# Minibinder variants against an OB-fold protein from a Dehalococcoidia bacterium

The target is an OB-fold nucleic acid binding domain-containing protein from a Dehalococcoidia bacterium.

Target sequence: MNSKLAQFFLVFFLGLSTGADAHHSFSANYQLDQLVEMEGRVSSFVWRNPHCFLYMEVMTDDGEQVTWMLELLNTILATNVGWTANTFSVGDVLEFSGNPARTGAKRLRTTRIYRLADGFSYDITNRGLGGPNQTIGTQGL

Starting binder: MPSNKELLLAMADLADYLYFEVESEEEFEEELEEFLEENGLSPDSPIGKAASTFVRTMAKAYLDDEEIDVDELYEAFERVASQ

Co-folded model of the target and the binder:
Amino acid sequence: MNSKLAQFFLVFFLGLSTGADAHHSFSANYQLDQLVEMEGRVSSFVWRNPHCFLYMEVMTDDGEQVTWMLELLNTILATNVGWTANTFSVGDVLEFSGNPARTGAKRLRTTRIYRLADGFSYDITNRGLGGPNQTIGTQGL
Amino acid sequence: MPSNKELLLAMADLADYLYFEVESEEEFEEELEEFLEENGLSPDSPIGKAASTFVRTMAKAYLDDEEIDVDELYEAFERVASQ
Repeated sequence: MNSKLAQFFLVFFLGLSTGADAHHSFSANYQLDQLVEMEGRVSSFVWRNPHCFLYMEVMTDDGEQVTWMLELLNTILATNVGWTANTFSVGDVLEFSGNPARTGAKRLRTTRIYRLADGFSYDITNRGLGGPNQTIGTQGL
Repeated sequence: MPSNKELLLAMADLADYLYFEVESEEEFEEELEEFLEENGLSPDSPIGKAASTFVRTMAKAYLDDEEIDVDELYEAFERVASQ
């Protein structure tokens, strides 16, 4: 507990860093005991290491669009489950869930994705599951 | 003894876990030590050192928000692991 408090304090004091690169710390982790579920449209899919990201446009009750950033797998794990840079396209409608950021930022540690249009599915607890053809591969052996 | 491919996936999975779920350097070191032990890797062996370097390099990239070339990282690991 004490090292976490020291890191929170240190990160806060380093807010003068020269870019976004200094914002990642243990204190930016997610509320792993909380789960949110949403639906939205893909505005961007970033195929990059150390993590892939999805940017999702979600409509609020007031009719405003809000962008959520979904942290996904690294490309090693993503490739293993059959993903490519083209797995998600701009305009795709996805149902998704994840653990929200501790800070209240609109970020998720993504736990599930479902695309009704083609039956694509992903679940973080089974890193071998993706679209409709994946369930057969995970049972074989 | 896991295959090089199995170990690559396990190392990538550990790096992901360390980023999302670990809250201190002490926990990080404990998880890495346990990972090596569970996979039969001595921390002093060439392959144990290579696995540690892989995991630490990926986790540091997460923390520093730096893009990395994972193909180069894996090739460095595999060069040692294929001895």

All structures here, and all gains, losses and neutral effects, are computational estimates rather than measurements.

## The target's Asn49 loop and Ile76 helix

The first variant combines the binder swaps Glu66Gln, in a loop, and Val70Lys, in helix 4, and gives a large predicted loss. In the starting design, Glu66 only grazes target Asn49 and Pro50, while Val70 rests against target Asn49 and Ile76. The variant cannot be placed reliably on the target. A charge beside nonpolar Ile76 is a plausible cause, although the swaps are not separated.

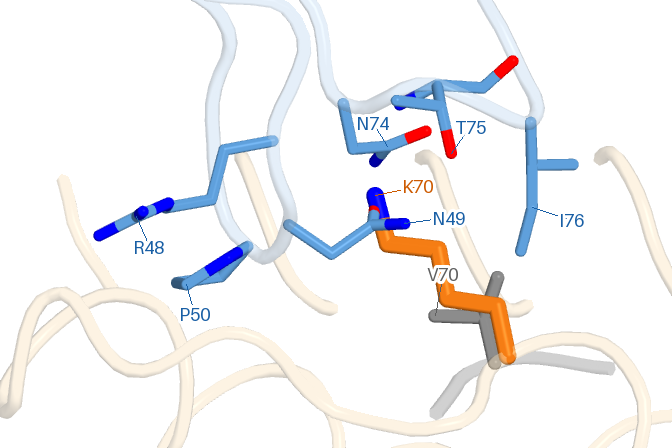
Val70Lys overlaid on the earlier pose near target Asn49 and Ile76, with the old side chain gray, the new one orange and target residues blue. Throughout, dashed lines are the polar contacts of just the one model drawn; only those that persist from model to model count as bonds in the text.

Pairing Leu9Asn in helix 1 with Glu27Trp in helix 2 lowers predicted affinity. Binder position 9 trades packing against target Asn80 for a hydrogen bond to it, and position 27 makes no lasting contact as either residue. Binder Tyr62 also loses its hydrogen bond to target Asn74. The new polar contact may not repay these losses, and the starting design is kept.

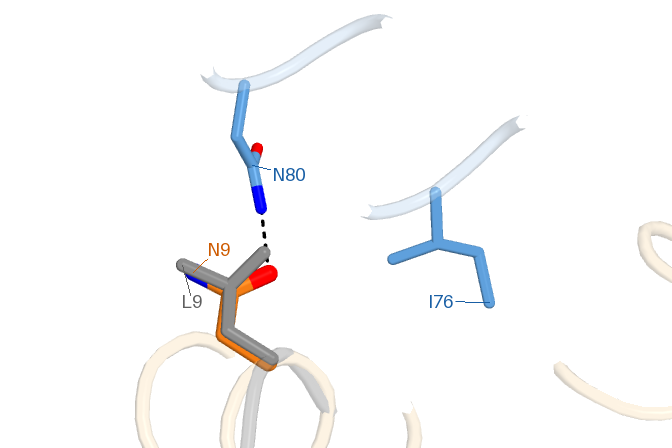
Leu9Asn beside target Ile76 and Asn80.

## Around target Phe26

Ser24Gln, in the loop after helix 1, leaves computed binding about the same and is not kept. Ser24 only brushes target Phe26, and glutamine finds no steady partner. The pose shifts and binder Ile68 meets target Pro50, with no net benefit.

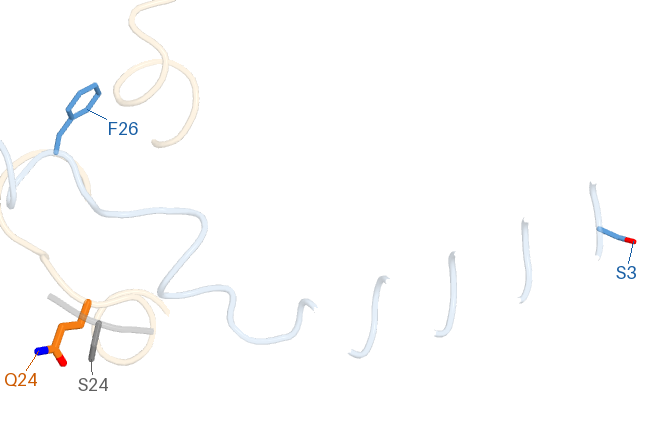
Ser24Gln with target Ser3 and Phe26.

Phe28Tyr, in helix 2, is predicted to stabilize the complex. The phenylalanine has no stable target contact, whereas the tyrosine lies against target Phe26. Binder Glu25 also reaches that ring, and binder Tyr62 and Ile68 gain packing with target Asn74 and Pro50, respectively. Fuller burial of the target's aromatic ring may explain the gain, though no hydrogen bond from the added hydroxyl is seen. This variant becomes the best design so far.

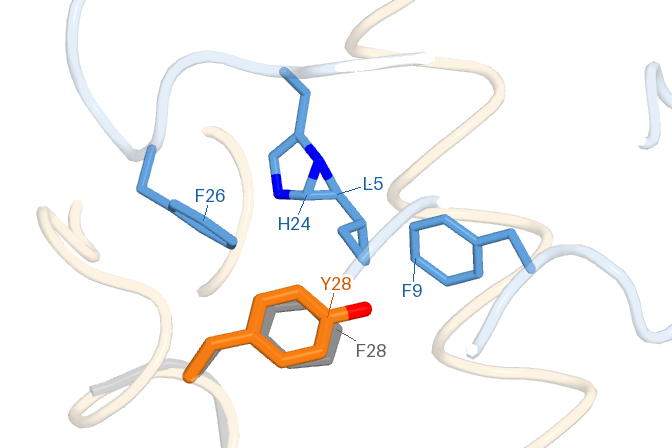
Phe28Tyr with target Leu5, Phe9, His24 and Phe26.

With Leu9Trp in helix 1 and Glu25Leu in helix 2, the modelled interface deteriorates sharply. Trp9 spreads beyond target Asn80 to Leu77, Arg127, Gly128 and Leu129. Leu25 only skims target Phe26, where Glu25 lies against both Phe8 and Phe26. The pose shifts, and binder Glu21 loses its packing with target Leu32 and Arg109. The bulky indole may gain local contacts at the expense of the overall fit, but either swap could be responsible.

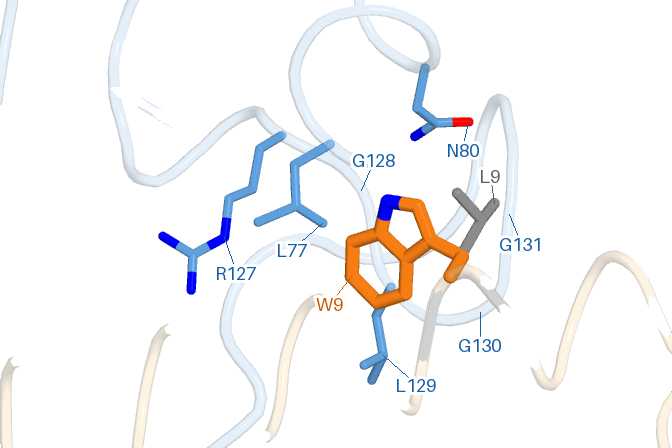
Leu9Trp among target Leu77, Asn80, Arg127 and Leu129.

## Target Glu71 and Arg109

Computed binding goes down steeply with Tyr19Glu in helix 1 and Phe54Leu in helix 3. Binder Tyr19 lies against target Glu71 and hydrogen-bonds to it. Glu19 bonds to target His51 instead and puts a negative charge close to Glu71. Leu54 gives up the contact that Phe54 makes with target Ile76, and in the shifted pose binder Asp65 loses its salt bridge to target Arg48. Charge repulsion and lost nonpolar contact could both contribute.

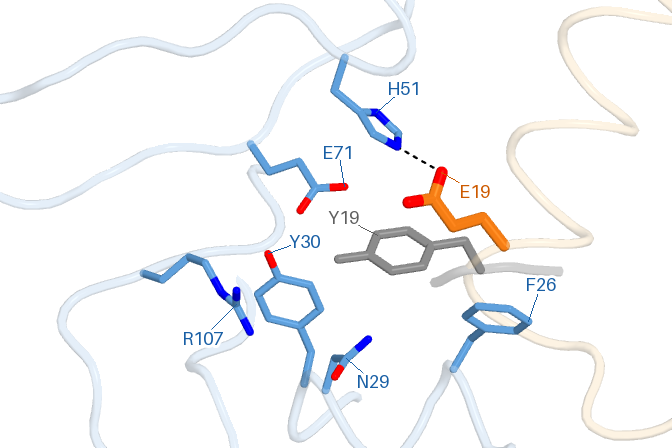
Tyr19Glu near target Tyr30, His51 and Glu71.

Glu21His in helix 1, together with Leu63Phe in helix 3, brings a predicted gain. His21 keeps the contact with target Leu32 and replaces a salt bridge to target Arg109 with a hydrogen bond. Phe63 covers target Phe26 as well as Ser25, the leucine's partner. The pose adjusts, and binder Tyr62 hydrogen-bonds to the backbone of target Pro50. Added aromatic contact is an attractive explanation, but neither swap can be credited alone. Both are carried into the best design so far.

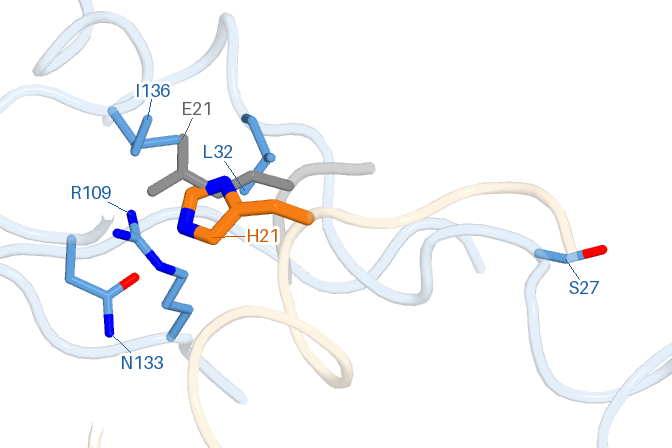
Glu21His with target Leu32, Arg109 and Asn133.

## Target Pro50, Arg127 and their neighbours

Met58Leu, in helix 3, has a neutral predicted effect and is not adopted. Met58 contacts target Asn74 and Ile76, while Leu58 meets target Pro50 in a shifted pose. One nonpolar side chain seems able to stand in for another here.

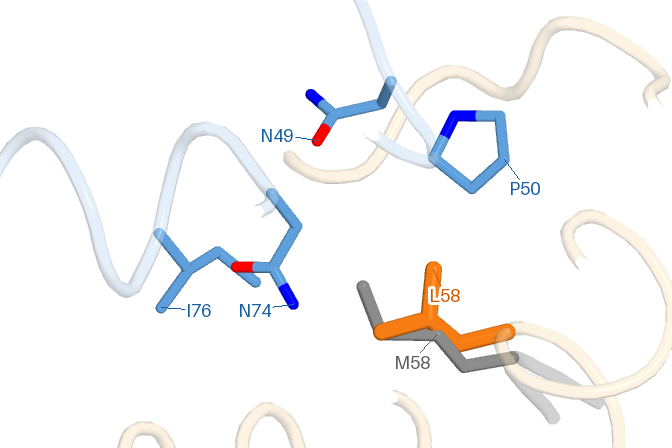
Met58Leu near target Pro50, Asn74 and Ile76.

Predicted affinity is lower with Glu67Trp, in the loop before helix 4. Glu67 only skirts target Arg48, Asn49 and Pro50, and the tryptophan makes no persistent contact. The binder moves, gaining contacts at target His51 and Leu77, but its Glu25 and Tyr28 leave target Phe26. That loss may matter, although the local contacts do not explain the movement.

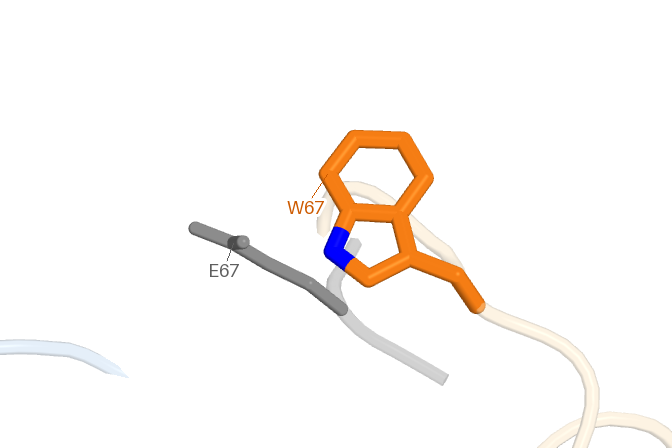
Glu67Trp, with no target residue close enough to be drawn.

The loop swap Glu23Thr and the helix 3 swap Ala61Arg are together predicted to destabilize the complex strongly. Thr23 loses the glutamate's contact with target Ala28 and only grazes target Phe26. Ala61 sits against target Pro50, whereas Arg61 ends up near the like charge of target Arg107. In the altered pose, binder Tyr62 loses its backbone partner at target Pro50 and its packing with target His51. Arginine's size and charge are both suspects, though the threonine may contribute.

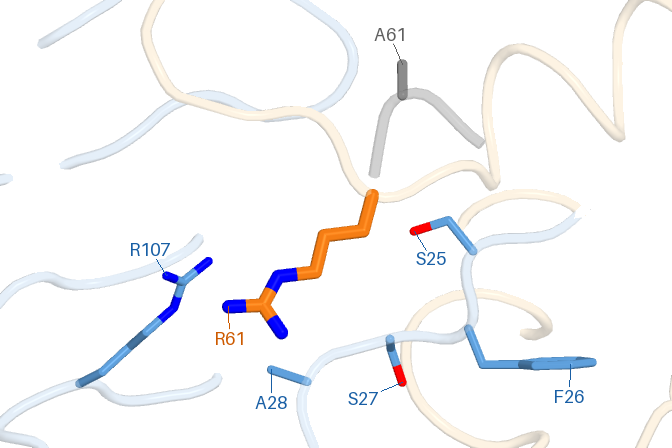
Ala61Arg with target Phe26, Ala28 and Arg107.

Asp13Tyr, in helix 1, produces a large predicted loss. Binder Asp13 forms a salt bridge with target Arg127 and touches target Leu129. Tyrosine lies against target Leu77 and Arg127 but cannot pair with the arginine's charge. Because this swap is made alone, it suggests that the salt bridge is worth more than the added packing.

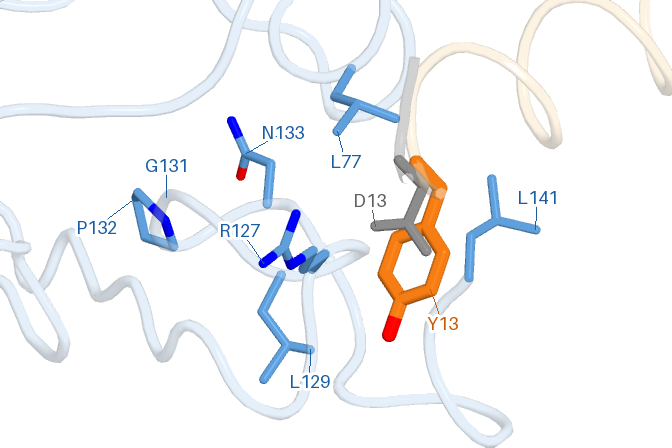
Asp13Tyr near target Leu77, Arg127 and Leu129.

Computed binding drops sharply with Ala61Leu in helix 3. The alanine's contact with target Pro50 disappears, and leucine finds no replacement. The pose shifts, taking binder Met58 away from target Asn74 and Ile76. Leucine is uncharged, so size is the simplest explanation that also fits Arg61: the space beside Pro50 probably admits only a small side chain.

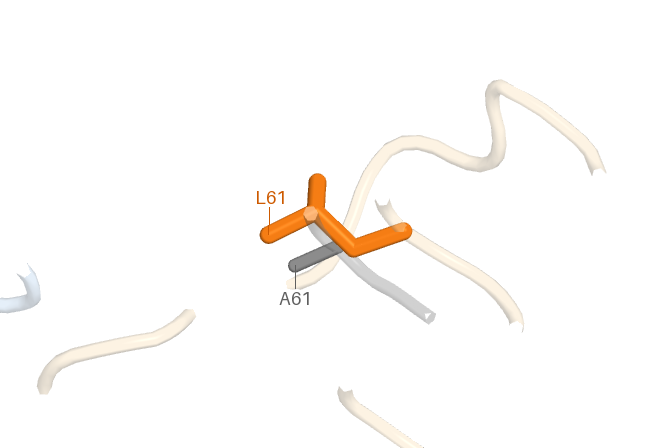
Ala61Leu, with no target residue within drawing range.

Met58Phe, also in helix 3, leaves predicted affinity essentially unchanged, so methionine stays. The ring keeps the contacts with target Asn74 and Ile76 and adds target Asn49 and Pro50. As with leucine, the position appears tolerant, and touching more of the target brings no clear advantage.

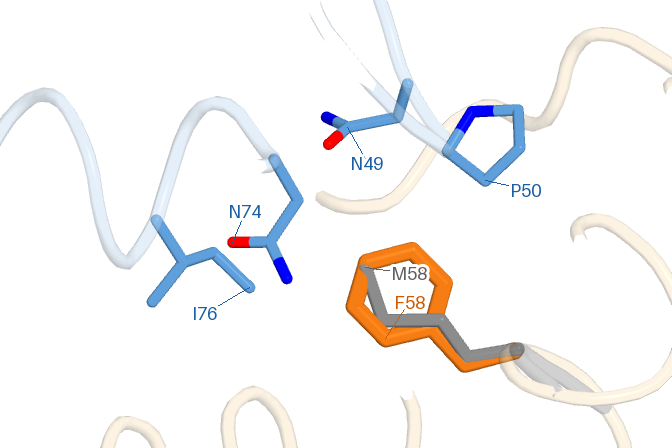
Met58Phe among target Asn49, Pro50, Asn74 and Ile76.

## Along binder helix 1

Leu9Lys is predicted to weaken the complex greatly. In the best design so far, Leu9 lies against target Ile76 and Asn80. With lysine there is no dependable pose from which to read new contacts. A charged group probably suits this partly nonpolar patch poorly.

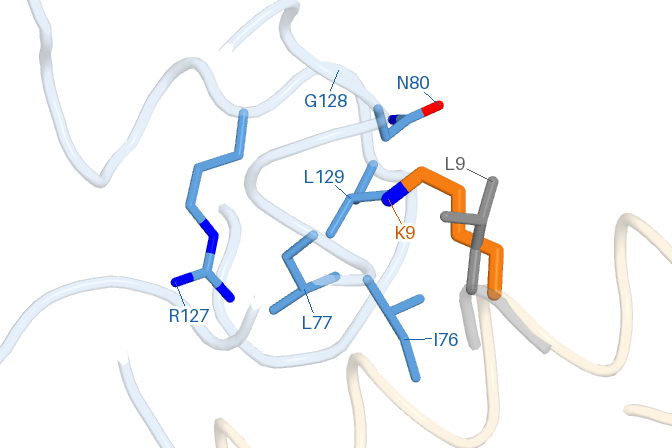
Leu9Lys overlaid on the earlier pose near target Ile76, Asn80 and Arg127.

Leu9Gln gives a large predicted loss as well. The leucine's packing with target Ile76 and Asn80 again gives way to an uncertain placement. Glutamine is neutral, so charge cannot be the whole explanation, and the loss of leucine's compact nonpolar surface is the likelier common cause.

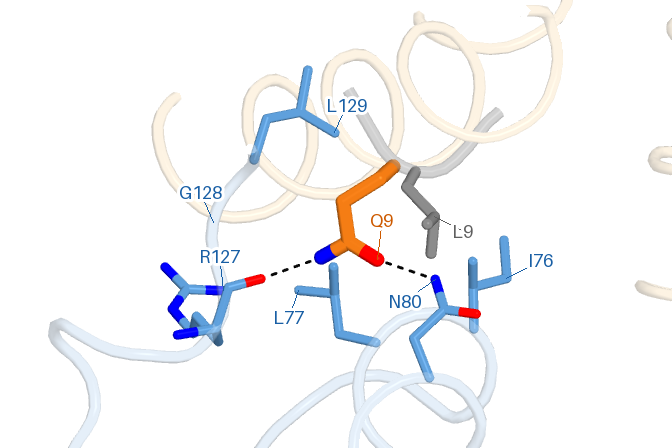
Leu9Gln near target Ile76, Leu77 and Asn80.

The modelled interface improves with Phe20Tyr. Binder Phe20 contacts target Tyr30, Glu71 and Arg109. Tyrosine keeps the packing with Tyr30 and Arg109 and hydrogen-bonds to Glu71, while binder Tyr19 gives up its own bond and contact with that glutamate. The hydroxyl probably supplies a suitable partner for the carboxylate without sacrificing the ring. Tyr20 joins the best design so far.

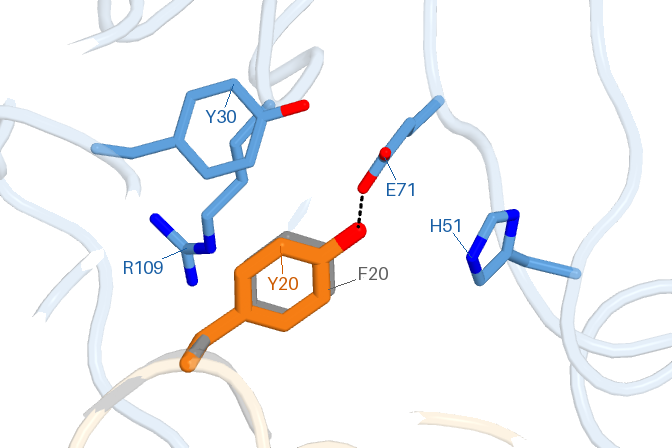
Phe20Tyr with target Tyr30, His51, Glu71 and Arg109.

Combining Leu9Arg with Tyr20Gln makes predicted affinity much lower. Arg9 touches and hydrogen-bonds to target Asn80 but loses the leucine's contact with target Leu129. Gln20 bonds to target Arg109, giving up the ring packing and the bond to target Glu71. The pose shifts, and binder His21 leaves target Leu32. Both swaps exchange packing surface for polar groups, and their effects cannot be separated.

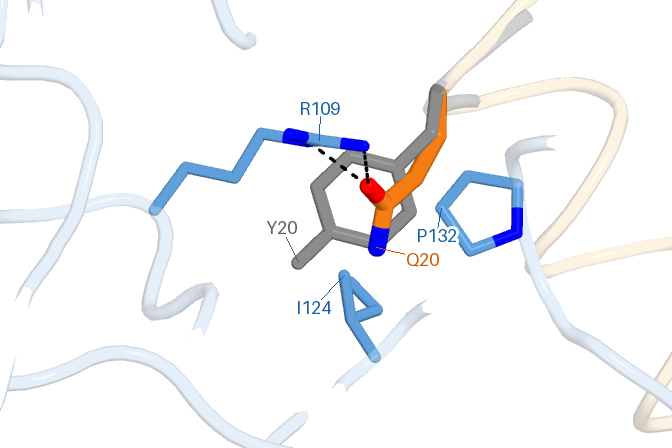
Tyr20Gln with target Arg109, Ile124 and Pro132.

Leu8Met makes no appreciable difference to computed binding and is not kept. Both side chains rest against target Ile76, although binder Met58 loses its contact there in the variant. Similar size and nonpolar character probably account for the tolerance.

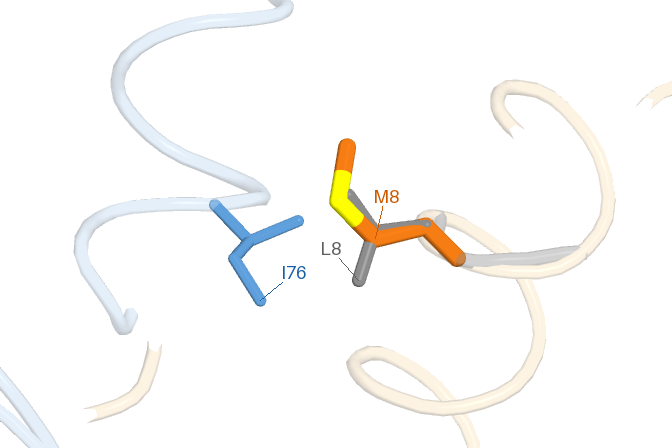
Leu8Met beside target Ile76.

## The complete interface

The best design overall carries Phe20Tyr, Glu21His, Phe28Tyr and Leu63Phe. Its predicted affinity is much higher than that of the starting binder, and its interface is modelled with confidence.

Final binder: MPSNKELLLAMADLADYLYYHVESEEEYEEELEEFLEENGLSPDSPIGKAASTFVRTMAKAYFDDEEIDVDELYEAFERVASQ

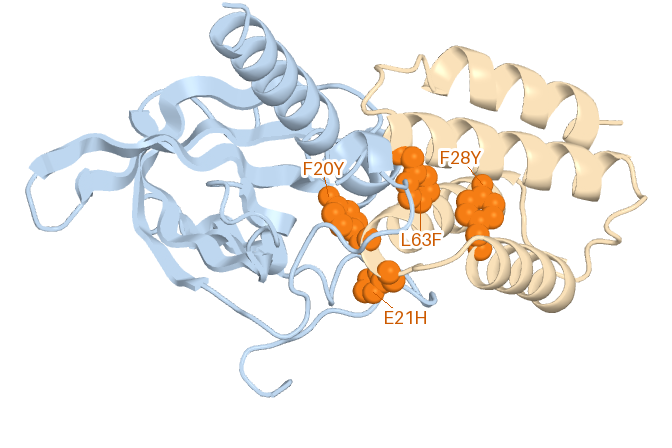
The final complex, with the target pale blue, the binder pale orange and the side chains that differ from the start as orange spheres.

The predictions favor nonpolar coverage of the target's Ile76 helix by binder Leu8, Leu9, Ala12, Met58 and Val70, with the Ala12 backbone hydrogen-bonded to target Asn74. Position 8 accepts methionine, and position 58 accepts leucine or phenylalanine. Position 9 appears to need leucine, since every variant with a polar, charged or bulkier residue there fares worse, though some carry a second swap.

They also favor an acid at binder position 13 for target Arg127, and tyrosine at position 20 to lie against target Tyr30 and Arg109 while bonding to Glu71. Binder His21, introduced together with Phe63, contacts target Leu32 and in the final model bonds to target Asn133. Target Phe26 appears to suit aromatic neighbours, here binder Tyr28 and Phe63, supported by Val22 and Glu25.

At the target's Pro50 loop, the models favor a small residue at binder position 61. Next to it, binder Tyr62 bonds to the Pro50 backbone and to target Asn74, while binder Asp65 pairs with target Arg48 and binder Ile68 makes a backbone hydrogen bond with target Asn49.

The predictions argue against bulk at binder positions 61 and 67 and against trading the salt bridge at position 13 for packing. Less certainly, because the evidence comes from paired swaps, they disfavor an acid facing target Glu71, a lysine at binder position 70 and loss of the ring at position 20.